Interviewer: The target is a protein called Antitoxin: MTVVYTRTGTPMGGKQSEALAYFRARAAAIKKNYGVEPEVKVRAGGPVGQVIMISRMKDLAEFEATKRRVIADTAEGKIPTAPDGVFASGEDALWLEL

The starting binder is a nanobody, numbered sequentially along its chain: QVQLQESGGGSVQAGGSLKLSCAASGRPISEYLVGWFRQAPGQDREFVATILLDGITFYADSVKGRFTISRDNAKNTGYLQMNSLKPEDTAVYYCAALDVVRRGFGDLKFYWGQGTQVTVSS

This is the structural model for those sequences.
Amino acid sequence: MTVVYTRTGTPMGGKQSEALAYFRARAAAIKKNYGVEPEVKVRAGGPVGQVIMISRMKDLAEFEATKRRVIADTAEGKIPTAPDGVFASGEDALWLEL
Amino acid sequence: QVQLQESGGGSVQAGGSLKLSCAASGRPISEYLVGWFRQAPGQDREFVATILLDGITFYADSVKGRFTISRDNAKNTGYLQMNSLKPEDTAVYYCAALDVVRRGFGDLKFYWGQGTQVTVSS
């Protein structure tokens, strides 16, 4: 069963460019290091400047294994982290395809 | 933090049944996605089954129709009923709780039990 992981961020006022740059850099790092190809999209309505990163994995075991690698590699500086003061809010969510 | 303790593992002949339990403490199990995973020696951890907060269930193809995941929120316990067991089901079985209701950018976190051995003889 396919698993979809999303990270959604709402930037602080005036920080949309920085928020998008973070998401693009994070998606590129994930593709480079794990072969997962996250998509980055901007919301065409709702909160101004909201951005989502979408990753797809084959099941929960792949998600867990990838997450463990991301945590370790983030500690080594290989995966970008969200800059201070750029986001007003954020949400990480997990979706299971029927 | 939620803490998990598996029980119910053991040895059984092929075609037999076992029921695993996953007792939660520290936090209500109803707050988590509950999953069962398994790992045989020299293999990667494999997804077995999960039950969502609303009770929707998902199974790996290898166990579908033979295994049933459930939970009893009043007892703070998850379950895995394993029927028609095969030698290839031999593994350490792990219960996991995933915090899927997070605010802000935080890694979704898996909480694991210690595992319980299941051995299926030919």

How does it sit?

Designer: The structures and outcomes here are all computed predictions, untested by experiment. The binder's CDR3 loop lies across the target's strands and a neighbouring helix. Its F105 nestles among target R7, A82, F87 and G90, its L108 and F110 meet target F63, and its D107 forms a salt bridge with target K67. Binder framework residues F37 and F47, with T50 in CDR2, surround target L60.

Interviewer: Does swapping F to D at position 58 and G to L at position 106 leave binding unchanged?

Designer: No, predicted binding goes down. In CDR2, F58 rests against target M1, L96 and L98, whereas aspartate keeps only M1, a likely poor trade on a greasy patch. In CDR3, leucine loses the glycine's backbone hydrogen bond to target D92. Either swap could be responsible.

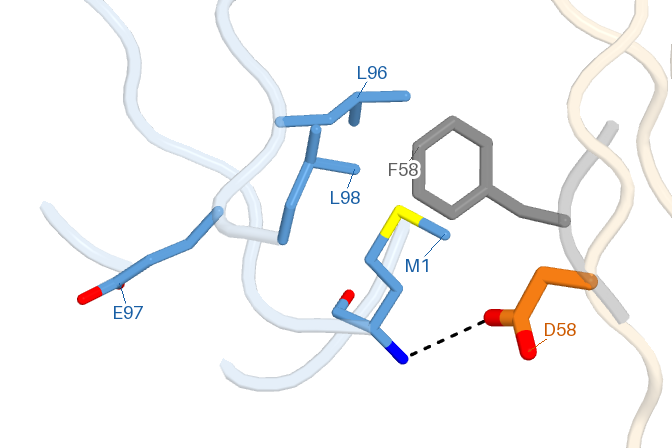
F to D at position 58 beside target M1, L96 and L98, with the old side chain gray, the new one orange and target residues blue. Here and below, any dashes link polar atoms that lie close in one sampled model; the discussion ignores those that don't recur across predictions.

Interviewer: What consequence do I to V at position 56 and F to D at position 105 have?

Designer: Predicted binding becomes much weaker. Position 56 in CDR2 has no lasting contact either way. Aspartate at 105 gives up the ring's whole pocket, and neighbouring G104 loses its backbone bond to target G90, so 105 is the likelier cause.

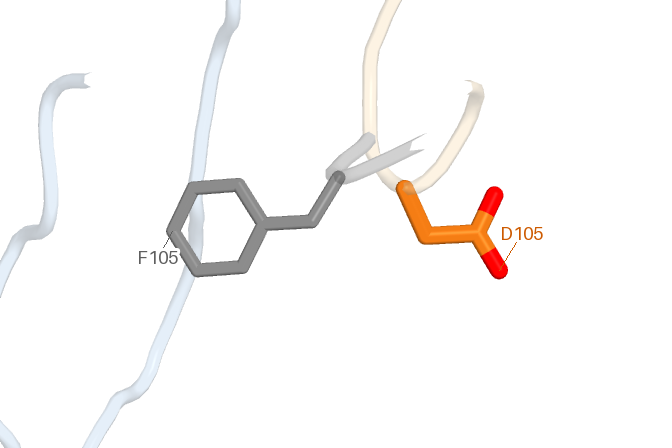
F to D at position 105, with the old binder laid onto the new pose and no target residue near enough to draw.

Interviewer: How do D to N at position 107 and F to N at position 110 change binding?

Designer: They erode it badly in the model. Neutral N107 still touches target I71 but loses the salt bridge to K67. N110 hydrogen-bonds to that lysine, which apparently cannot replace both the charge pair and the ring's contact with target F63 and E64.

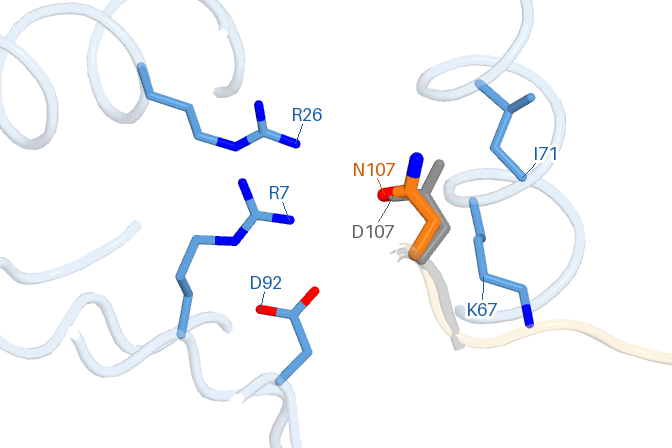
D to N at position 107, with target R7, R26, K67 and I71.

Interviewer: With R to L at position 102 and F to N at position 110, would the binder hold more firmly?

Designer: No, far less firmly, by prediction. L102 in CDR3 gains a backbone bond to target D92, but binder positions 110 and 108 both lose touch with target F63. Uncovering that aromatic residue is probably costly.

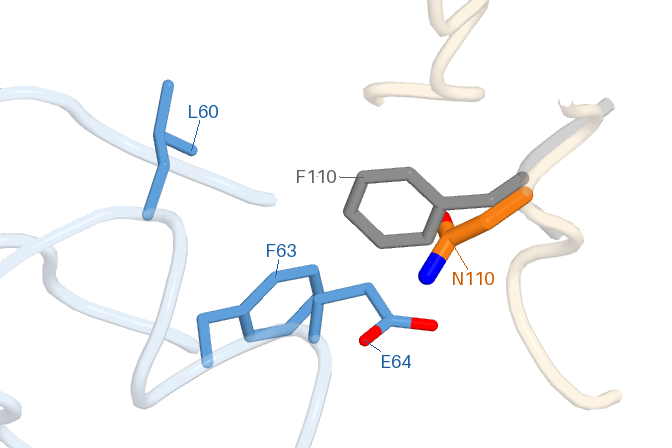
F to N at position 110, with target L60, F63 and E64.

Interviewer: Should I expect L to I at position 98, F to L at position 105 and L to A at position 108 to leave binding intact?

Designer: Expect a change for the worse. Binder position 98, at the base of CDR3, only grazes the target either way. L105 keeps target R7 and G90 but loses A82 and F87, while A108 falls short of target Y5, D92 and L94. The smaller side chains seem to underfill both sites.

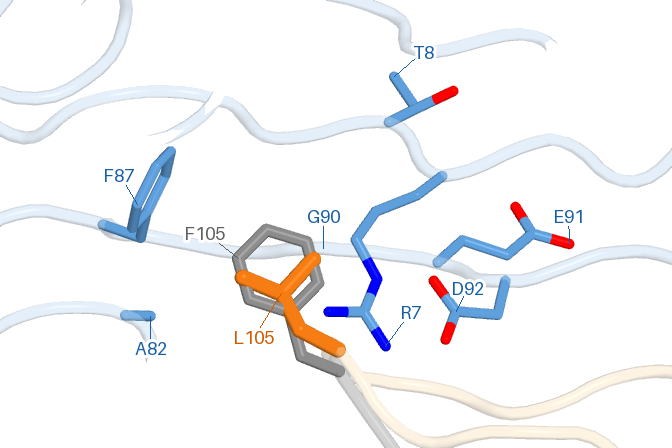
F to L at position 105, with target R7, A82, F87 and G90.

Interviewer: If we introduce T to Y at position 50, F to R at position 58 and R to N at position 102, should the binder improve?

Designer: No, expect a steep decline. Y50 adds target M1 and L96 to its L60 contact, R58 trades target L96 for a hydrogen bond to the E97 backbone, and N102 bonds to target D92. These contacts look reasonable and don't explain the size of the loss.

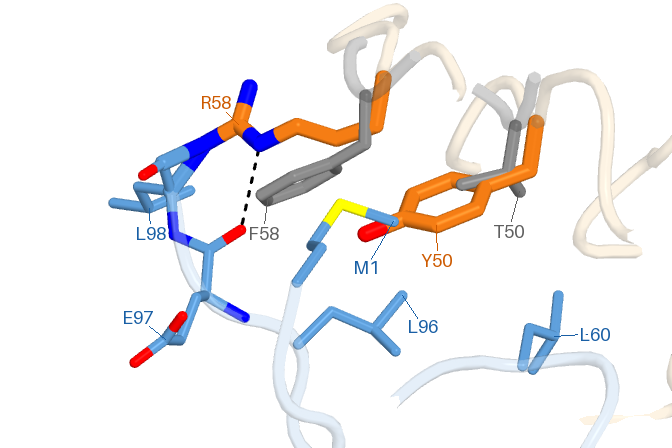
F to R at position 58 and T to Y at position 50, with target M1, L60, L96 and E97.

Interviewer: Do L to V at position 98 and D to E at position 107 leave binding unchanged?

Designer: No, predicted binding goes up, and this design becomes the current lead. Binder V98 only brushes target L94. The longer glutamate pairs with target R7 and R26 as well as K67, which plausibly outweighs its nearness to the negative target D92. Binder V100 and R102 also gain backbone bonds to target L94 and D92, and binder V101 meets target E91.

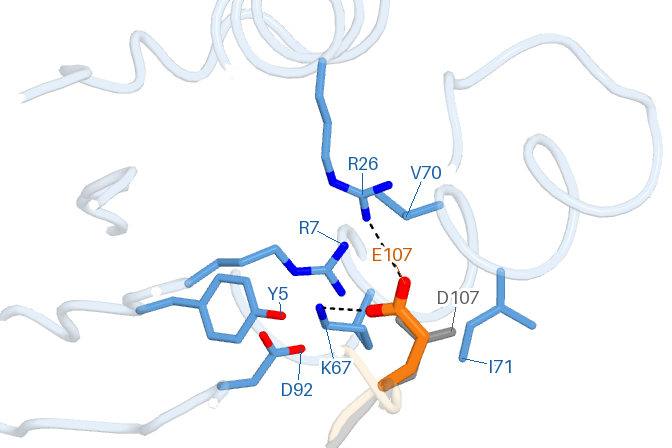
D to E at position 107, with target R7, R26, K67 and D92.

Interviewer: What follows from V to P at position 101 and F to Y at position 105?

Designer: Modelled binding becomes far weaker than the current lead's. Proline, which restricts the CDR3 backbone, loses target E91, and the bonds from binder 100 and 102 disappear. Tyrosine hydrogen-bonds to the backbone of target T8 and G9 but leaves F23 and F87. Binder E107 also loses target R7. Either swap might unsettle the loop.

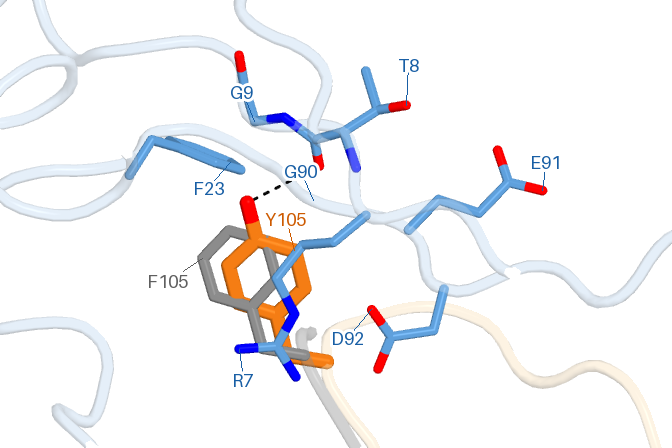
F to Y at position 105, with target R7, T8, G9 and F23.

Interviewer: Briefly, how do E to Q at position 107 and F to L at position 110 affect binding?

Designer: They sharply erode predicted binding. Glutamine has glutamate's reach without its charge, and the salt bridges to target R7, R26 and K67 vanish. L110 keeps target E64 but loses F63, so hydrophobicity alone may not suffice there.

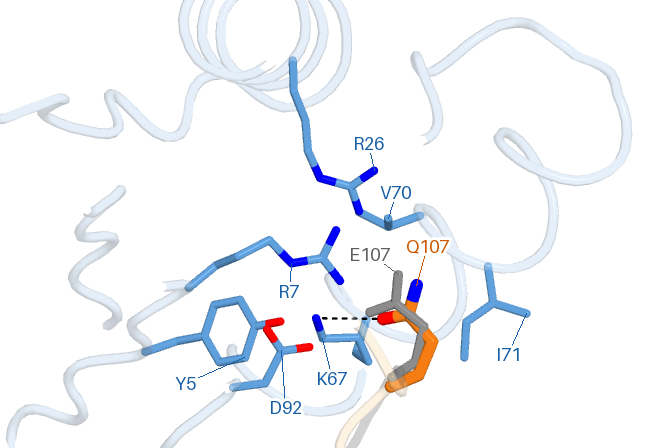
E to Q at position 107, with target R7, R26, K67 and I71.

Interviewer: Would F to G at position 105 and L to D at position 108 give a firmer hold?

Designer: No, a much looser one is predicted. Glycine empties the pocket at 105. Aspartate abandons the leucine's site around target Y5, F63 and L94, where a negative charge beside target D92 is probably unwelcome. The backbone bonds from binder 100 and 102 go too.

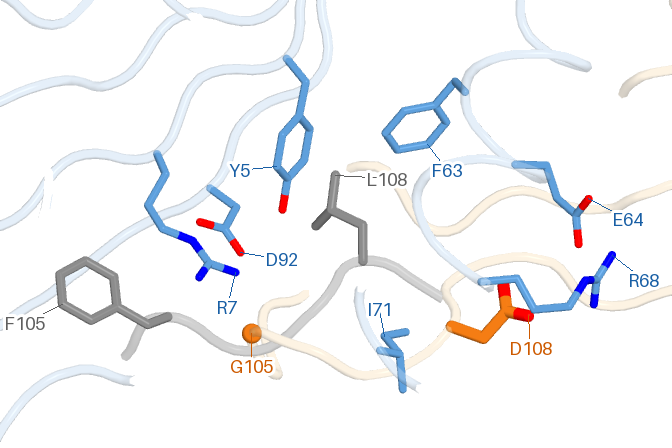
F to G at position 105 and L to D at position 108, with target Y5, R7, F63 and D92.

Interviewer: Should G to K at position 106 and K to Y at position 109 leave binding intact, or change it?

Designer: They change it for the better in the model, and both enter the current lead. K106 only skims target R7 and D92, as glycine does. At 109 in CDR3, lysine has no lasting partner, while tyrosine lies against target I71. That added hydrophobic contact is the likelier benefit, though the swaps come together.

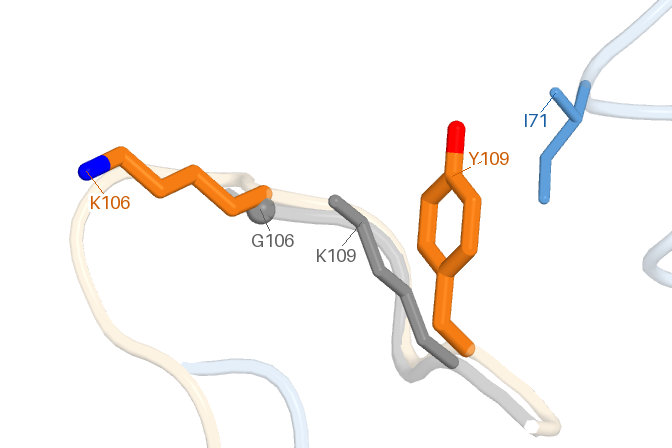
G to K at position 106 and K to Y at position 109, with target I71.

Interviewer: Should we expect improvement from L to P at position 53 and G to Q at position 104?

Designer: No, expect no meaningful change, so the current lead stays. Position 53 in CDR2 makes no lasting contact with either residue. Position 104 bonds to target G90 through its backbone, which glutamine does just as glycine does.

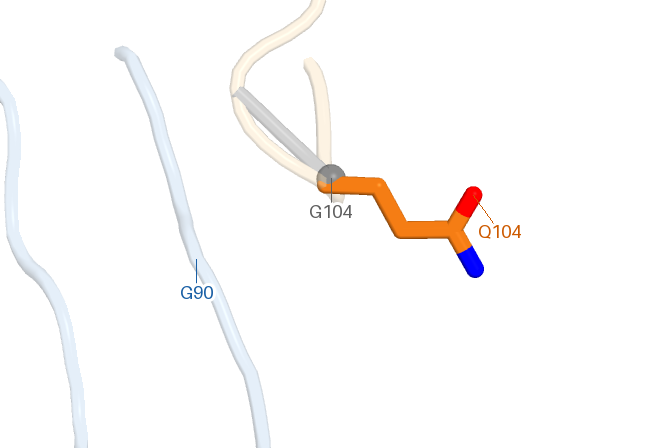
G to Q at position 104, with target G90.

Interviewer: Is binding unchanged by F to Y at position 105 and L to F at position 108?

Designer: No, computed binding goes down. F108 touches the same target residues as leucine. Y105 again exchanges target F23 and F87 for polar contacts, and binder V100 and V101 lose their partners. The hydroxyl probably pulls the ring from its hydrophobic seat, although bulk at 108 could contribute.

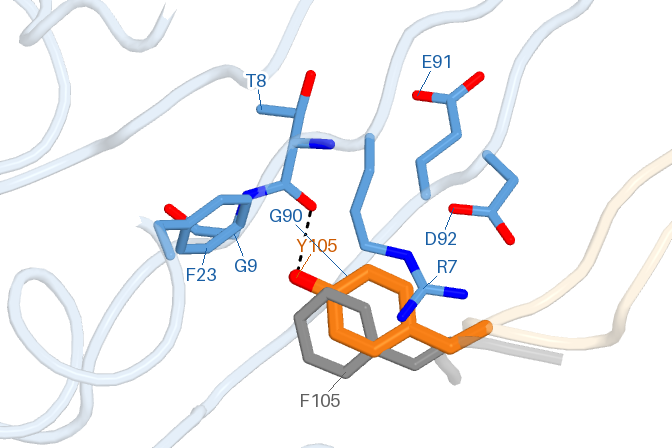
F to Y at position 105, with target T8, G9, F23 and E91.

Interviewer: What do T to D at position 50 and F to W at position 110 do?

Designer: Predicted binding becomes much weaker. D50 still touches target L60, putting a charge against a hydrophobic side chain. W110 adds target L60 to F63 and E64, but binder Y109 loses target I71, suggesting that the larger ring shifts its neighbours.

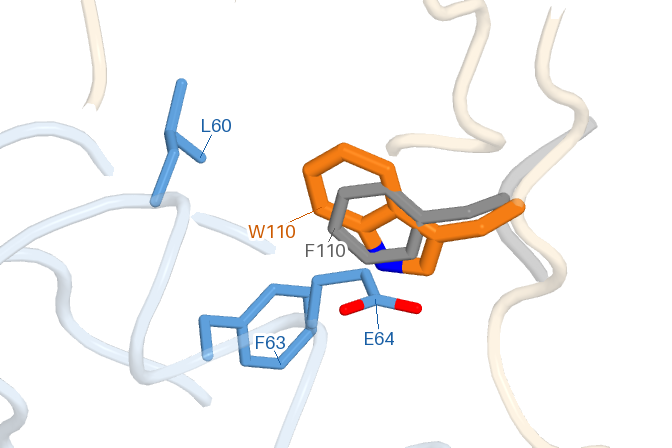
F to W at position 110, with target L60, F63 and E64.

Interviewer: How do T to V at position 50, R to H at position 102 and F to W at position 110 change binding?

Designer: They erode it heavily in the model. V50 keeps target L60 and W110 again reaches it, but backbone bonds from binder 100, 102 and 105 are lost. With no charge at 50 this time, suspicion falls on tryptophan, though it is never tried alone.

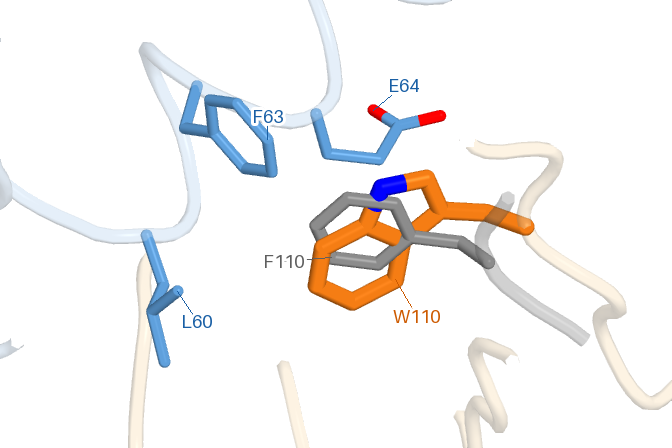
F to W at position 110, beside target L60, F63 and E64.

Interviewer: Would L to V at position 33 and V to I at position 100 make the binder hold more firmly?

Designer: No, less firmly, the model says. In the current lead, L33 in CDR1 touches target L96, and the shorter valine loses that contact. I100 preserves the backbone bond to target L94, so the clearer loss is at 33.

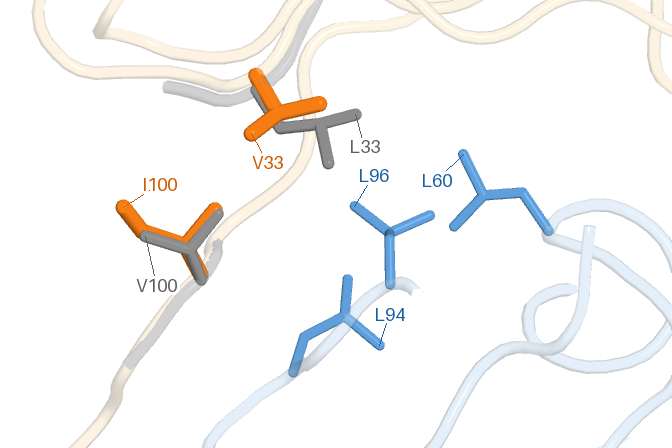
V to I at position 100 and L to V at position 33, with target L60, L94 and L96.

Interviewer: Should I expect I to R at position 56, R to K at position 102 and G to Q at position 104 to change binding?

Designer: Yes, for the better by prediction, and all three join the current lead. R56 just brushes target L98, while K102 and Q104 keep the existing backbone bonds to target D92 and G90. Binder L108 even loses target L94, so the contacts don't explain the gain.

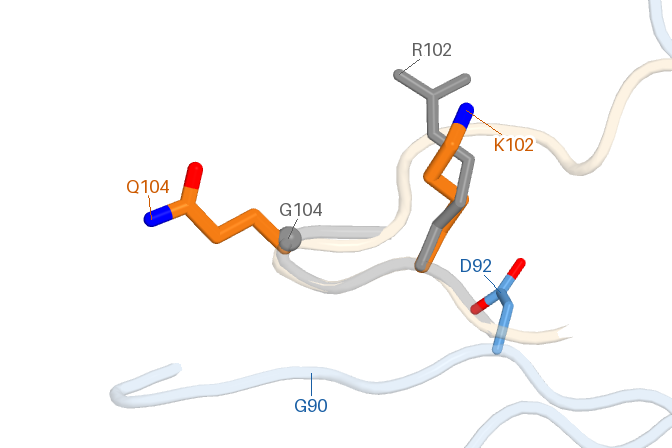
R to K at position 102 and G to Q at position 104, with target G90 and D92.

Interviewer: If we introduce V to L at position 100, Q to G at position 104 and E to D at position 107, should the binder improve?

Designer: No, expect a decline. Positions 100 and 104 retain their backbone bonds. The shorter aspartate pairs with target R7 and K67 but misses R26, which suggests that reach matters alongside charge.

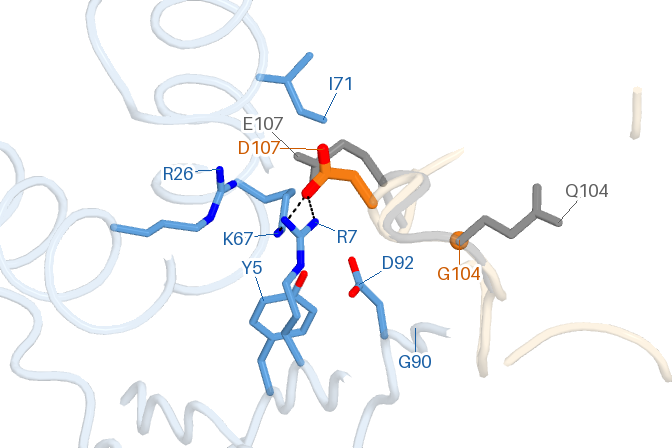
E to D at position 107 and Q to G at position 104, with target R7, R26, K67 and G90.

Interviewer: Which design comes out best overall?

Designer: The current lead, carrying R56, V98, K102, Q104, K106, E107 and Y109, has a confidently modelled interface and is predicted to bind far better than the start: QVQLQESGGGSVQAGGSLKLSCAASGRPISEYLVGWFRQAPGQDREFVATILLDGRTFYADSVKGRFTISRDNAKNTGYLQMNSLKPEDTAVYYCAAVDVVKRQFKELYFYWGQGTQVTVSS

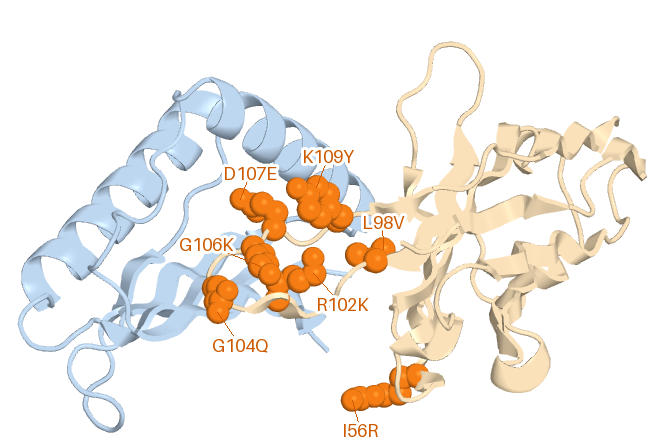
The whole final complex, with the target pale blue, the binder pale orange and side chains that differ from the start as orange spheres.

Interviewer: What does this target want from a binder?

Designer: Since the swaps come in groups, single positions are judged by inference. The predictions favor a CDR3 with phenylalanine at 105 against target F23, A82 and F87, leucine at 108 against target Y5 and F63, and phenylalanine at 110 against target F63 and E64. They favor a long acidic side chain at 107, reaching target R7, R26 and K67, and tyrosine at 109 on target I71. The backbone at binder 100, 102 and 104 should bond to target L94, D92 and G90. Outside that loop, they favor keeping binder F37, F47 and T50 around target L60, and binder L33 and F58 near target L96.

They argue against neutralizing or shortening 107, placing charges on the hydrophobic patches, putting proline at 101, or shrinking or enlarging the side chains at 105, 108 and 110, where even close relatives appear only in designs predicted to bind more weakly.